Mutating a minibinder against a Halogranum DUF7344 protein

The target was a DUF7344 domain-containing protein from Halogranum, possibly a single domain of it: MSVEDRGSTFTIATTDDDLDADIPAETASDVFANARRRAVLTCLRDRDSTMEIDELAEAVAAEEFGTSREEVPEDRFERVLVSLHHTHLPKLADASIVSITQTNGVHVTGNAAAFEVLA

Its site was largely helical, with a hydrophobic patch at L81 and V82, the histidines H85 and H86, charged residues including E74, E78 and R79, and a loop carrying Q102, G105 and V106.

The starting binder had 65 residues: PKSILEQFIERHGSRHQNLYRYWFRKYKEENPGKELTVESFEAFVRRRNRMELAADGELEAFLNQ

This is the structural model for those sequences.
Amino acid sequence: MSVEDRGSTFTIATTDDDLDADIPAETASDVFANARRRAVLTCLRDRDSTMEIDELAEAVAAEEFGTSREEVPEDRFERVLVSLHHTHLPKLADASIVSITQTNGVHVTGNAAAFEVLA
Amino acid sequence: PKSILEQFIERHGSRHQNLYRYWFRKYKEENPGKELTVESFEAFVRRRNRMELAADGELEAFLNQ
Repeated sequence: MSVEDRGSTFTIATTDDDLDADIPAETASDVFANARRRAVLTCLRDRDSTMEIDELAEAVAAEEFGTSREEVPEDRFERVLVSLHHTHLPKLADASIVSITQTNGVHVTGNAAAFEVLA
Repeated sequence: PKSILEQFIERHGSRHQNLYRYWFRKYKEENPGKELTVESFEAFVRRRNRMELAADGELEAFLNQ
């Protein structure tokens, strides 16, 4: 990291490629090709953009299986929960589409710009 | 004293804590009456994690090249 310790020095930034400003079109296309990642964003948009990952996994599994959240089979819930932890949330976070916090449980917050792309 | 789950999370980090909490419940359900240790739970987690990643991750990795 050549510039991080300077405080006022940017990591690296340009207008459209600035960190946290926009999501590059090529990155958005790759990330949103997966239906589960799209479902994650839909759930976050509907819930004021922040959810604990258990609630998120339950909501996504319910949508995928076409059931109420109370009727989601545990094996479907587990499959979604694992994939969110290991695959989808890392991809979404790397693209700056979501933010993840780990204090008192894992919580996921959607970036407002990401919701516009999903539209 | 810290519970088995708390000791496990302290050792392995909080990034996946919700999954570990879920798996700890499943481990207890599948092993009723068994004495639980951090090590026996580690073995359960490792096995379960490989099974789930193999089901989803192998296919996705293959398709992504």

Each mutant was made from, and compared with, the best design so far, called the template. All structures and binding outcomes here were predicted, with no experimental measurements behind them.

H16T+Q17W sharply decreased predicted affinity. The binder's H16 had hydrogen-bonded to the backbone of target H85, and its Q17 to the backbone of target Q102 and G105. Threonine kept only packing against H85, tryptophan found no steady partner, and the binder shifted. Losing these backbone anchors probably mattered, though neither mutation was tested alone.

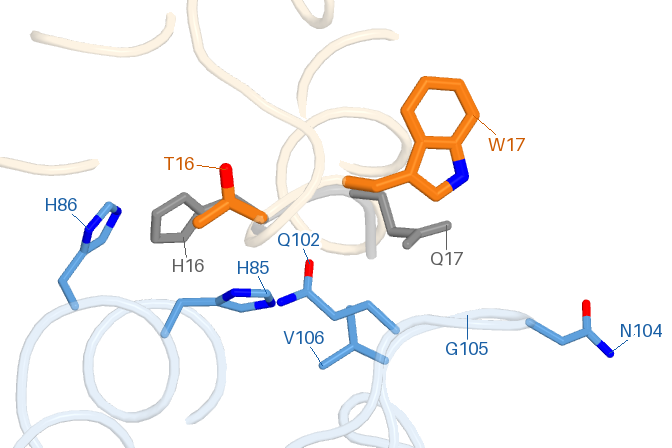
Q17W and H16T near target H85, H86, Q102 and G105, with old side chains gray, new ones orange and target residues blue. These views use one predicted model apiece and draw its polar contacts as dashes; the discussion ignores those that don't recur across predictions.

H16S+W23Y was predicted to be harmless but brought no gain, so the template stayed. Serine only grazed target H85, while tyrosine preserved the tryptophan's hydrogen bond to target E78 and its packing on V82. Another aromatic hydrogen-bond donor could apparently serve at position 23. Binder R21 lost its salt bridges to target E52 and D54 at no evident net cost.

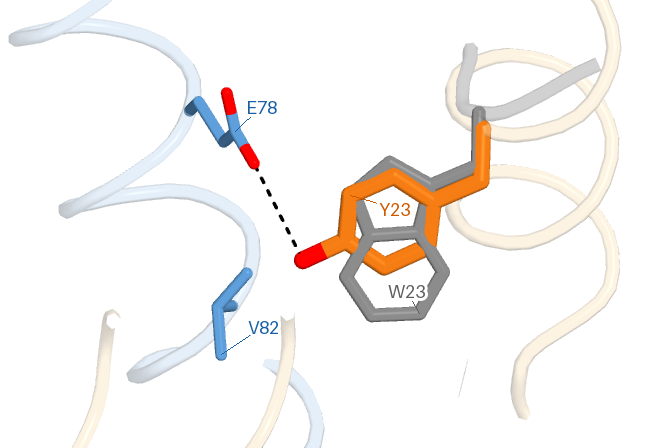
W23Y beside target E78 and V82.

H16S+L53S was inferior by the score. Binder S16 packed against target H85 but lacked the backbone hydrogen bond, and residue 53 hardly reached target H86 in either form. Since H16S had been tolerated alongside W23Y, suspicion fell on L53S, perhaps because serine favors helices less than leucine. The contacts did not settle it.

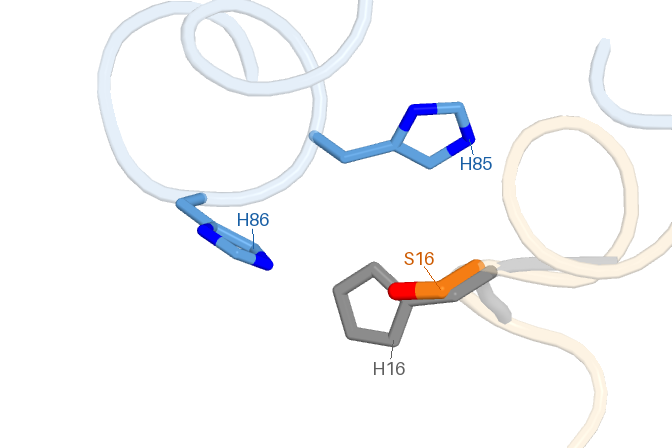
H16S beside target H85 and H86.

With N18I+L19G, the modelled interface deteriorated severely, and the binder could not be placed reliably. Its N18 had hydrogen-bonded to target E52, D54 and the V106 backbone, while its L19 had rested on target L81, V82 and H85. An isoleucine side chain cannot make those bonds and glycine has nothing to pack with, so either loss could have been responsible.

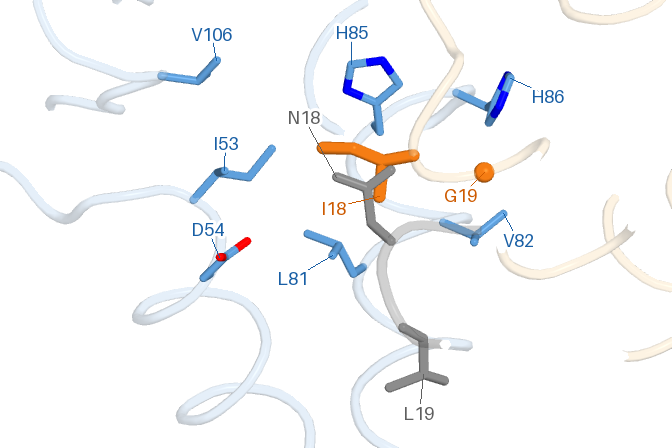
N18I and L19G among target D54, L81, V82, H85 and V106.

R15L+L19P was predicted to be very harmful and also left the binding pose uncertain. Binder R15 had made only glancing contacts, making L19 the likelier loss. Proline would give up leucine's reach into the hydrophobic patch, and it lacks the backbone NH that may have supplied the hydrogen bond to target H85.

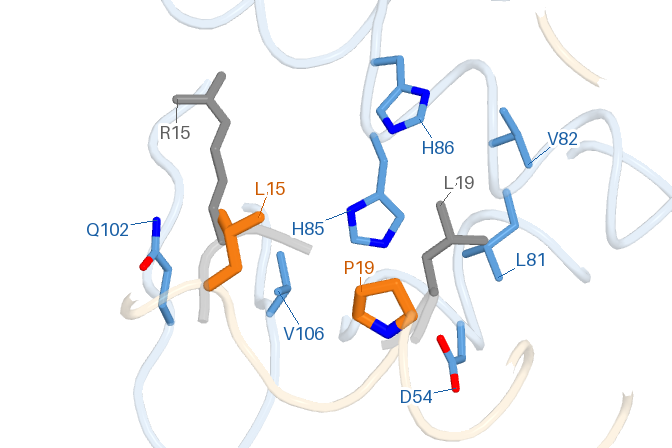
L19P and R15L, laid onto the template's pose, near target L81, V82, H85 and Q102.

R25M+R48Y proved far inferior by the score, with no dependable pose. The binder's R25 had formed a salt bridge with target E74, and its R48 another with target E78. Removing both positive charges opposite this acidic stretch plausibly explained the result, though their shares could not be separated.

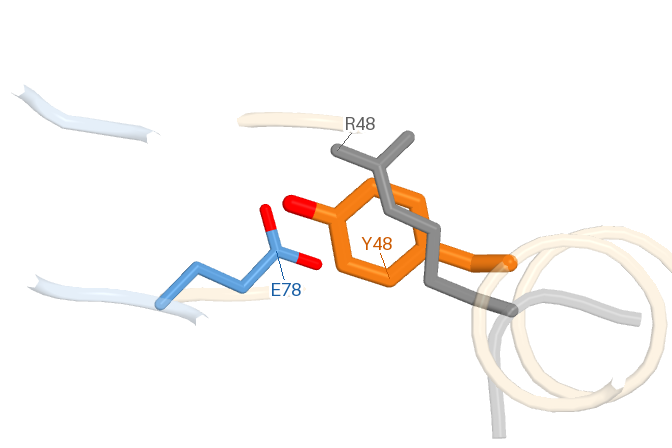
R48Y, laid onto the template's pose, beside target E78.

S14Y+E60D left predicted affinity about unchanged and was not kept. Tyrosine replaced the serine's hydrogen bond to target Q102 with faint contact to Q102 and V106, suggesting that the bond was dispensable. Binder residue 60 had no steady target contact as either acid.

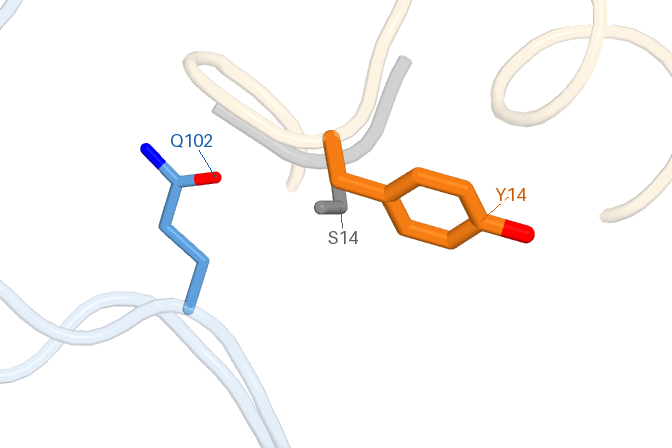
S14Y beside target Q102.

R15I+E60K came out level with the template by the score and was set aside. Isoleucine packed against target Q102 and hydrogen-bonded to it through the binder backbone, where arginine had only brushed the surface. The charge reversal at position 60 stayed clear of the target. Added contacts thus did not guarantee a gain.

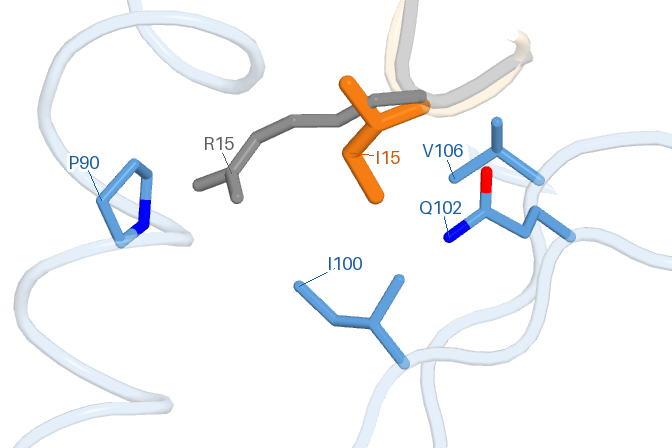
R15I near target P90, I100, Q102 and V106.

S14P+N49T increased predicted affinity and became the template. Both mutations traded a hydrogen bond for packing, proline against target Q102 and threonine against target H86. Binder L53 also settled onto target V82, while the salt bridges from binder R21 disappeared again. Proline may have stiffened the loop before helix 2, and threonine's methyl group may have suited the histidine ring, but the credit belonged to the pair.

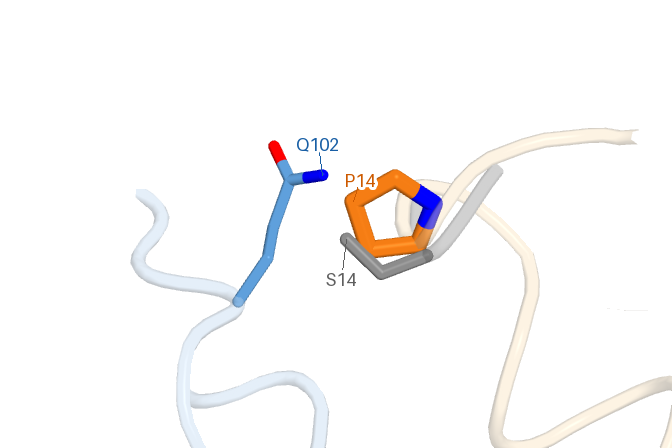
S14P beside target Q102.

With M51E+E52R, the modelled interface improved, and both mutations joined the template. Binder E52 had paired with target R79 but sat close to the like charge of target E78. Arginine formed a salt bridge with E78 instead and packed along E78, R79 and V82. Target E78 also gained a hydrogen bond from binder Y22, releasing its polar links to binder W23 and R48. Since residue 51 had no steady target contact, relief of repulsion at 52 seemed the likelier cause.

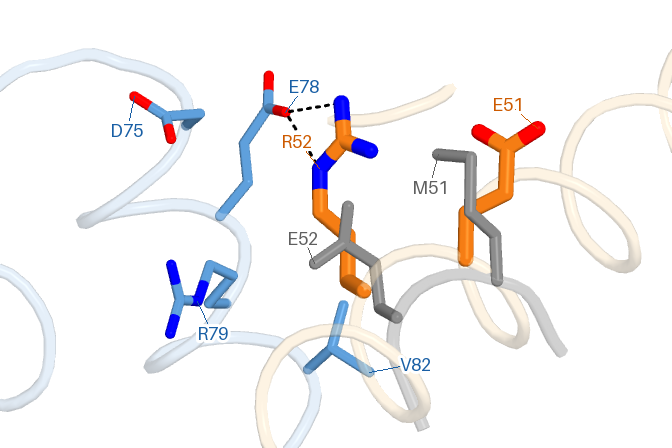
E52R and M51E with target D75, E78, R79 and V82.

R15G+E58P caused a large decrease in predicted affinity. In this template, binder E58 formed a salt bridge with target R36 and hydrogen bonds with T87 and H88. Proline made none of these and may have distorted helix 4, and the pose moved. Binder residue 15 remained marginal, although glycine could have loosened its loop.

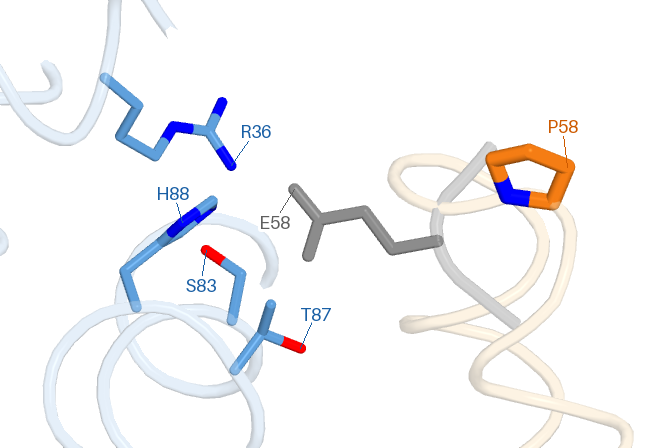
E58P with target R36, S83, T87 and H88.

R52L+A55V was predicted to be harmless, without earning a place in the template. Leucine gave up the salt bridge but still packed against target E78 and V82, and valine lay against target R79 as alanine had. This hinted that packing without a negative charge was enough at position 52, although new hydrogen bonds from binder Y22 and W23 to target E74 and E78 may have compensated.

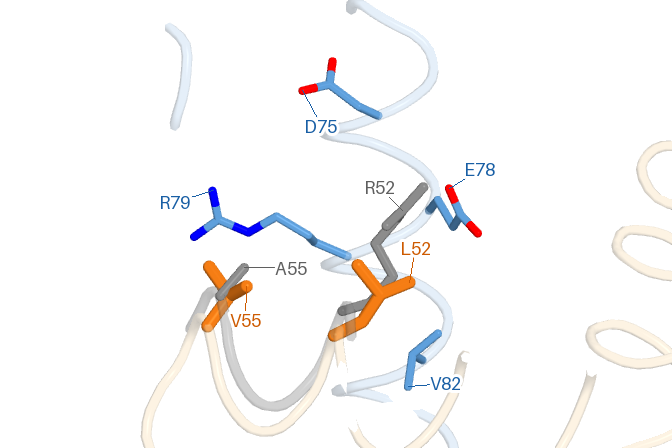
R52L and A55V with target D75, E78, R79 and V82.

Under H16K+D56S, the modelled interface deteriorated greatly. Lysine kept packing against target H85 and H86 but exchanged the H85 backbone bond for one to H86. Serine lost the salt bridges that binder D56 had made with target R36 and R79, and binder R52 and A55 also came away from R79. Losing the acid between these target arginines looked the more serious change, though it was not isolated.

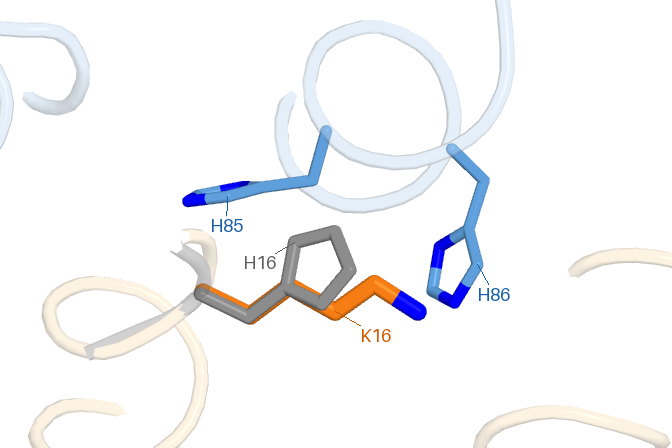
H16K beside target H85 and H86.

L19Q+Q65H was far inferior by the score and gave no trustworthy pose. The binder's terminal Q65 had scarcely met target H86, whereas its L19 had covered target L81, V82 and H85. A polar amide probably suited that patch poorly, in keeping with the other mutants that had removed this leucine.

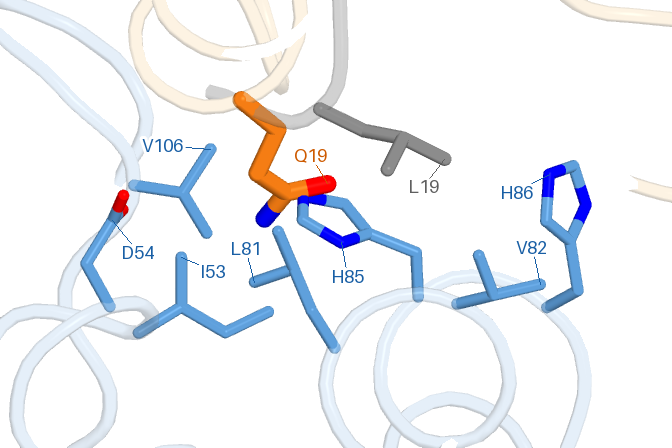
L19Q, laid onto the template's pose, near target L81, V82 and H85.

H16E+F62W decreased predicted affinity. Glutamate still lay against target H85 and H86 but lost the backbone bond, which a carboxylate could not supply as a donor. Tryptophan retained the phenylalanine's packing on H86 and added a hydrogen bond to it. Either that bond failed to compensate or the larger ring carried its own cost.

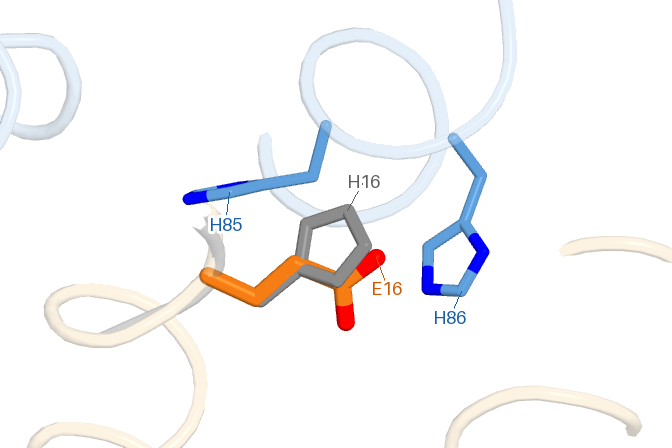
H16E beside target H85 and H86.

Q17R+E58K was predicted to be strongly harmful. Arginine kept the bond to the target Q102 backbone but lost hold of G105 and V106. Lysine lost the glutamate's links to target R36, T87 and H88, and was probably repelled by R36. Binder H16 also lost its bond to the target H85 backbone, so the damage spanned separate parts of the interface.

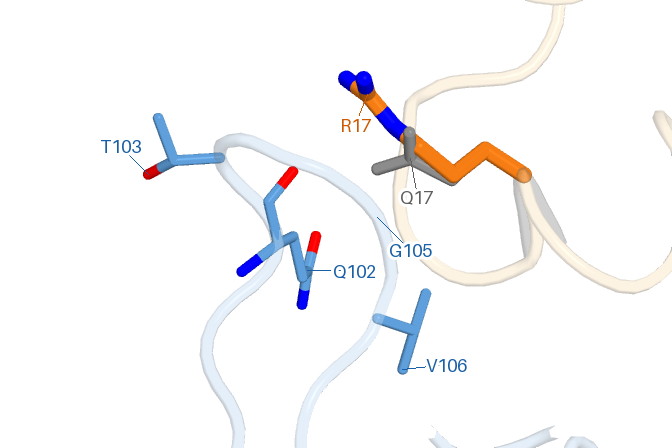
Q17R near target Q102, T103, G105 and V106.

With R15T+E58K, predicted affinity decreased steeply. Binder K58 had no steady partner, and the pose shifted so that binder T15 grazed a different region, the target's own E58, R69 and E70. Binder H16 and Q17 lost their bonds to the backbone of target H85 and G105. Every mutant lacking binder E58 had fared much worse, whatever the accompanying mutation, which pointed to that glutamate as an anchor.

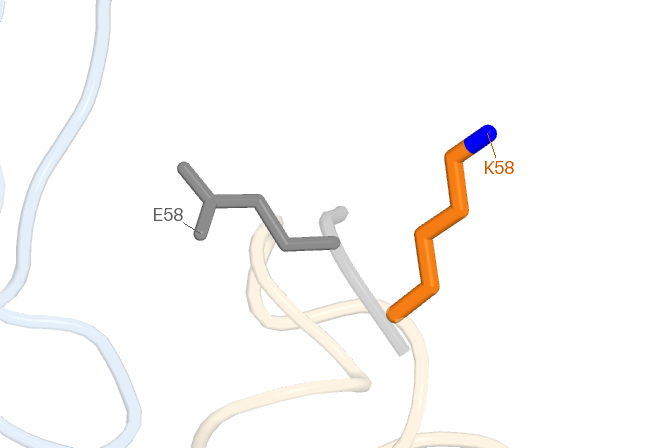
E58K, with the old binder laid onto the new pose and no target residue near enough to draw.

The best design carried S14P+N49T+M51E+E52R and was far superior to the start by the score, with a confidently predicted interface: PKSILEQFIERHGPRHQNLYRYWFRKYKEENPGKELTVESFEAFVRRRTRERLAADGELEAFLNQ

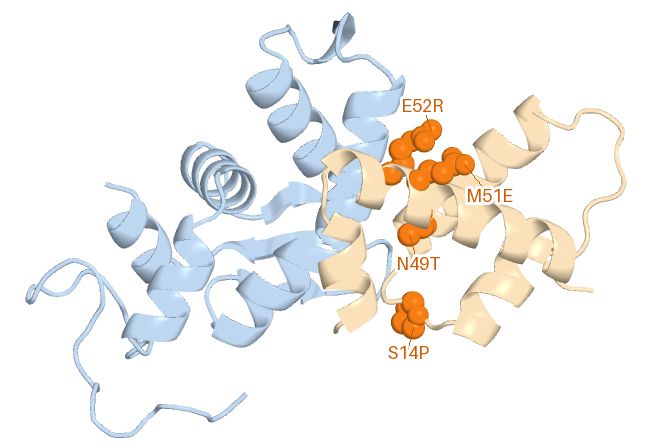
The whole final complex, with the target pale blue, the binder pale orange and side chains that differ from the start as orange spheres.

Against this target, the predictions favored a binder with leucine at 19 on target L81, V82 and H85, supported by aromatics at 22 and 23 around target E78. They favored polar side chains just before it, with binder Q17 bonding to the target's loop backbone and binder N18 to target E52 and D54. Histidine was the safest choice at 16, although serine was tolerated in one pairing. Proline at 14 and threonine at 49, packing on target Q102 and H86, helped together.

The preferred charges followed the local surface: arginine or leucine at 52 opposite target E78, and acids at 56 and 58 facing target R36, R79, T87 and H88. Position 60 tolerated either charge, and the salt bridges from binder R21 appeared dispensable. As far as paired mutations could show, the changes to avoid were glycine, proline or a polar residue at 19, bulky replacements at 17, an acid at 52, removing the arginines at 25 and 48 together, and losing either acid at 56 or 58.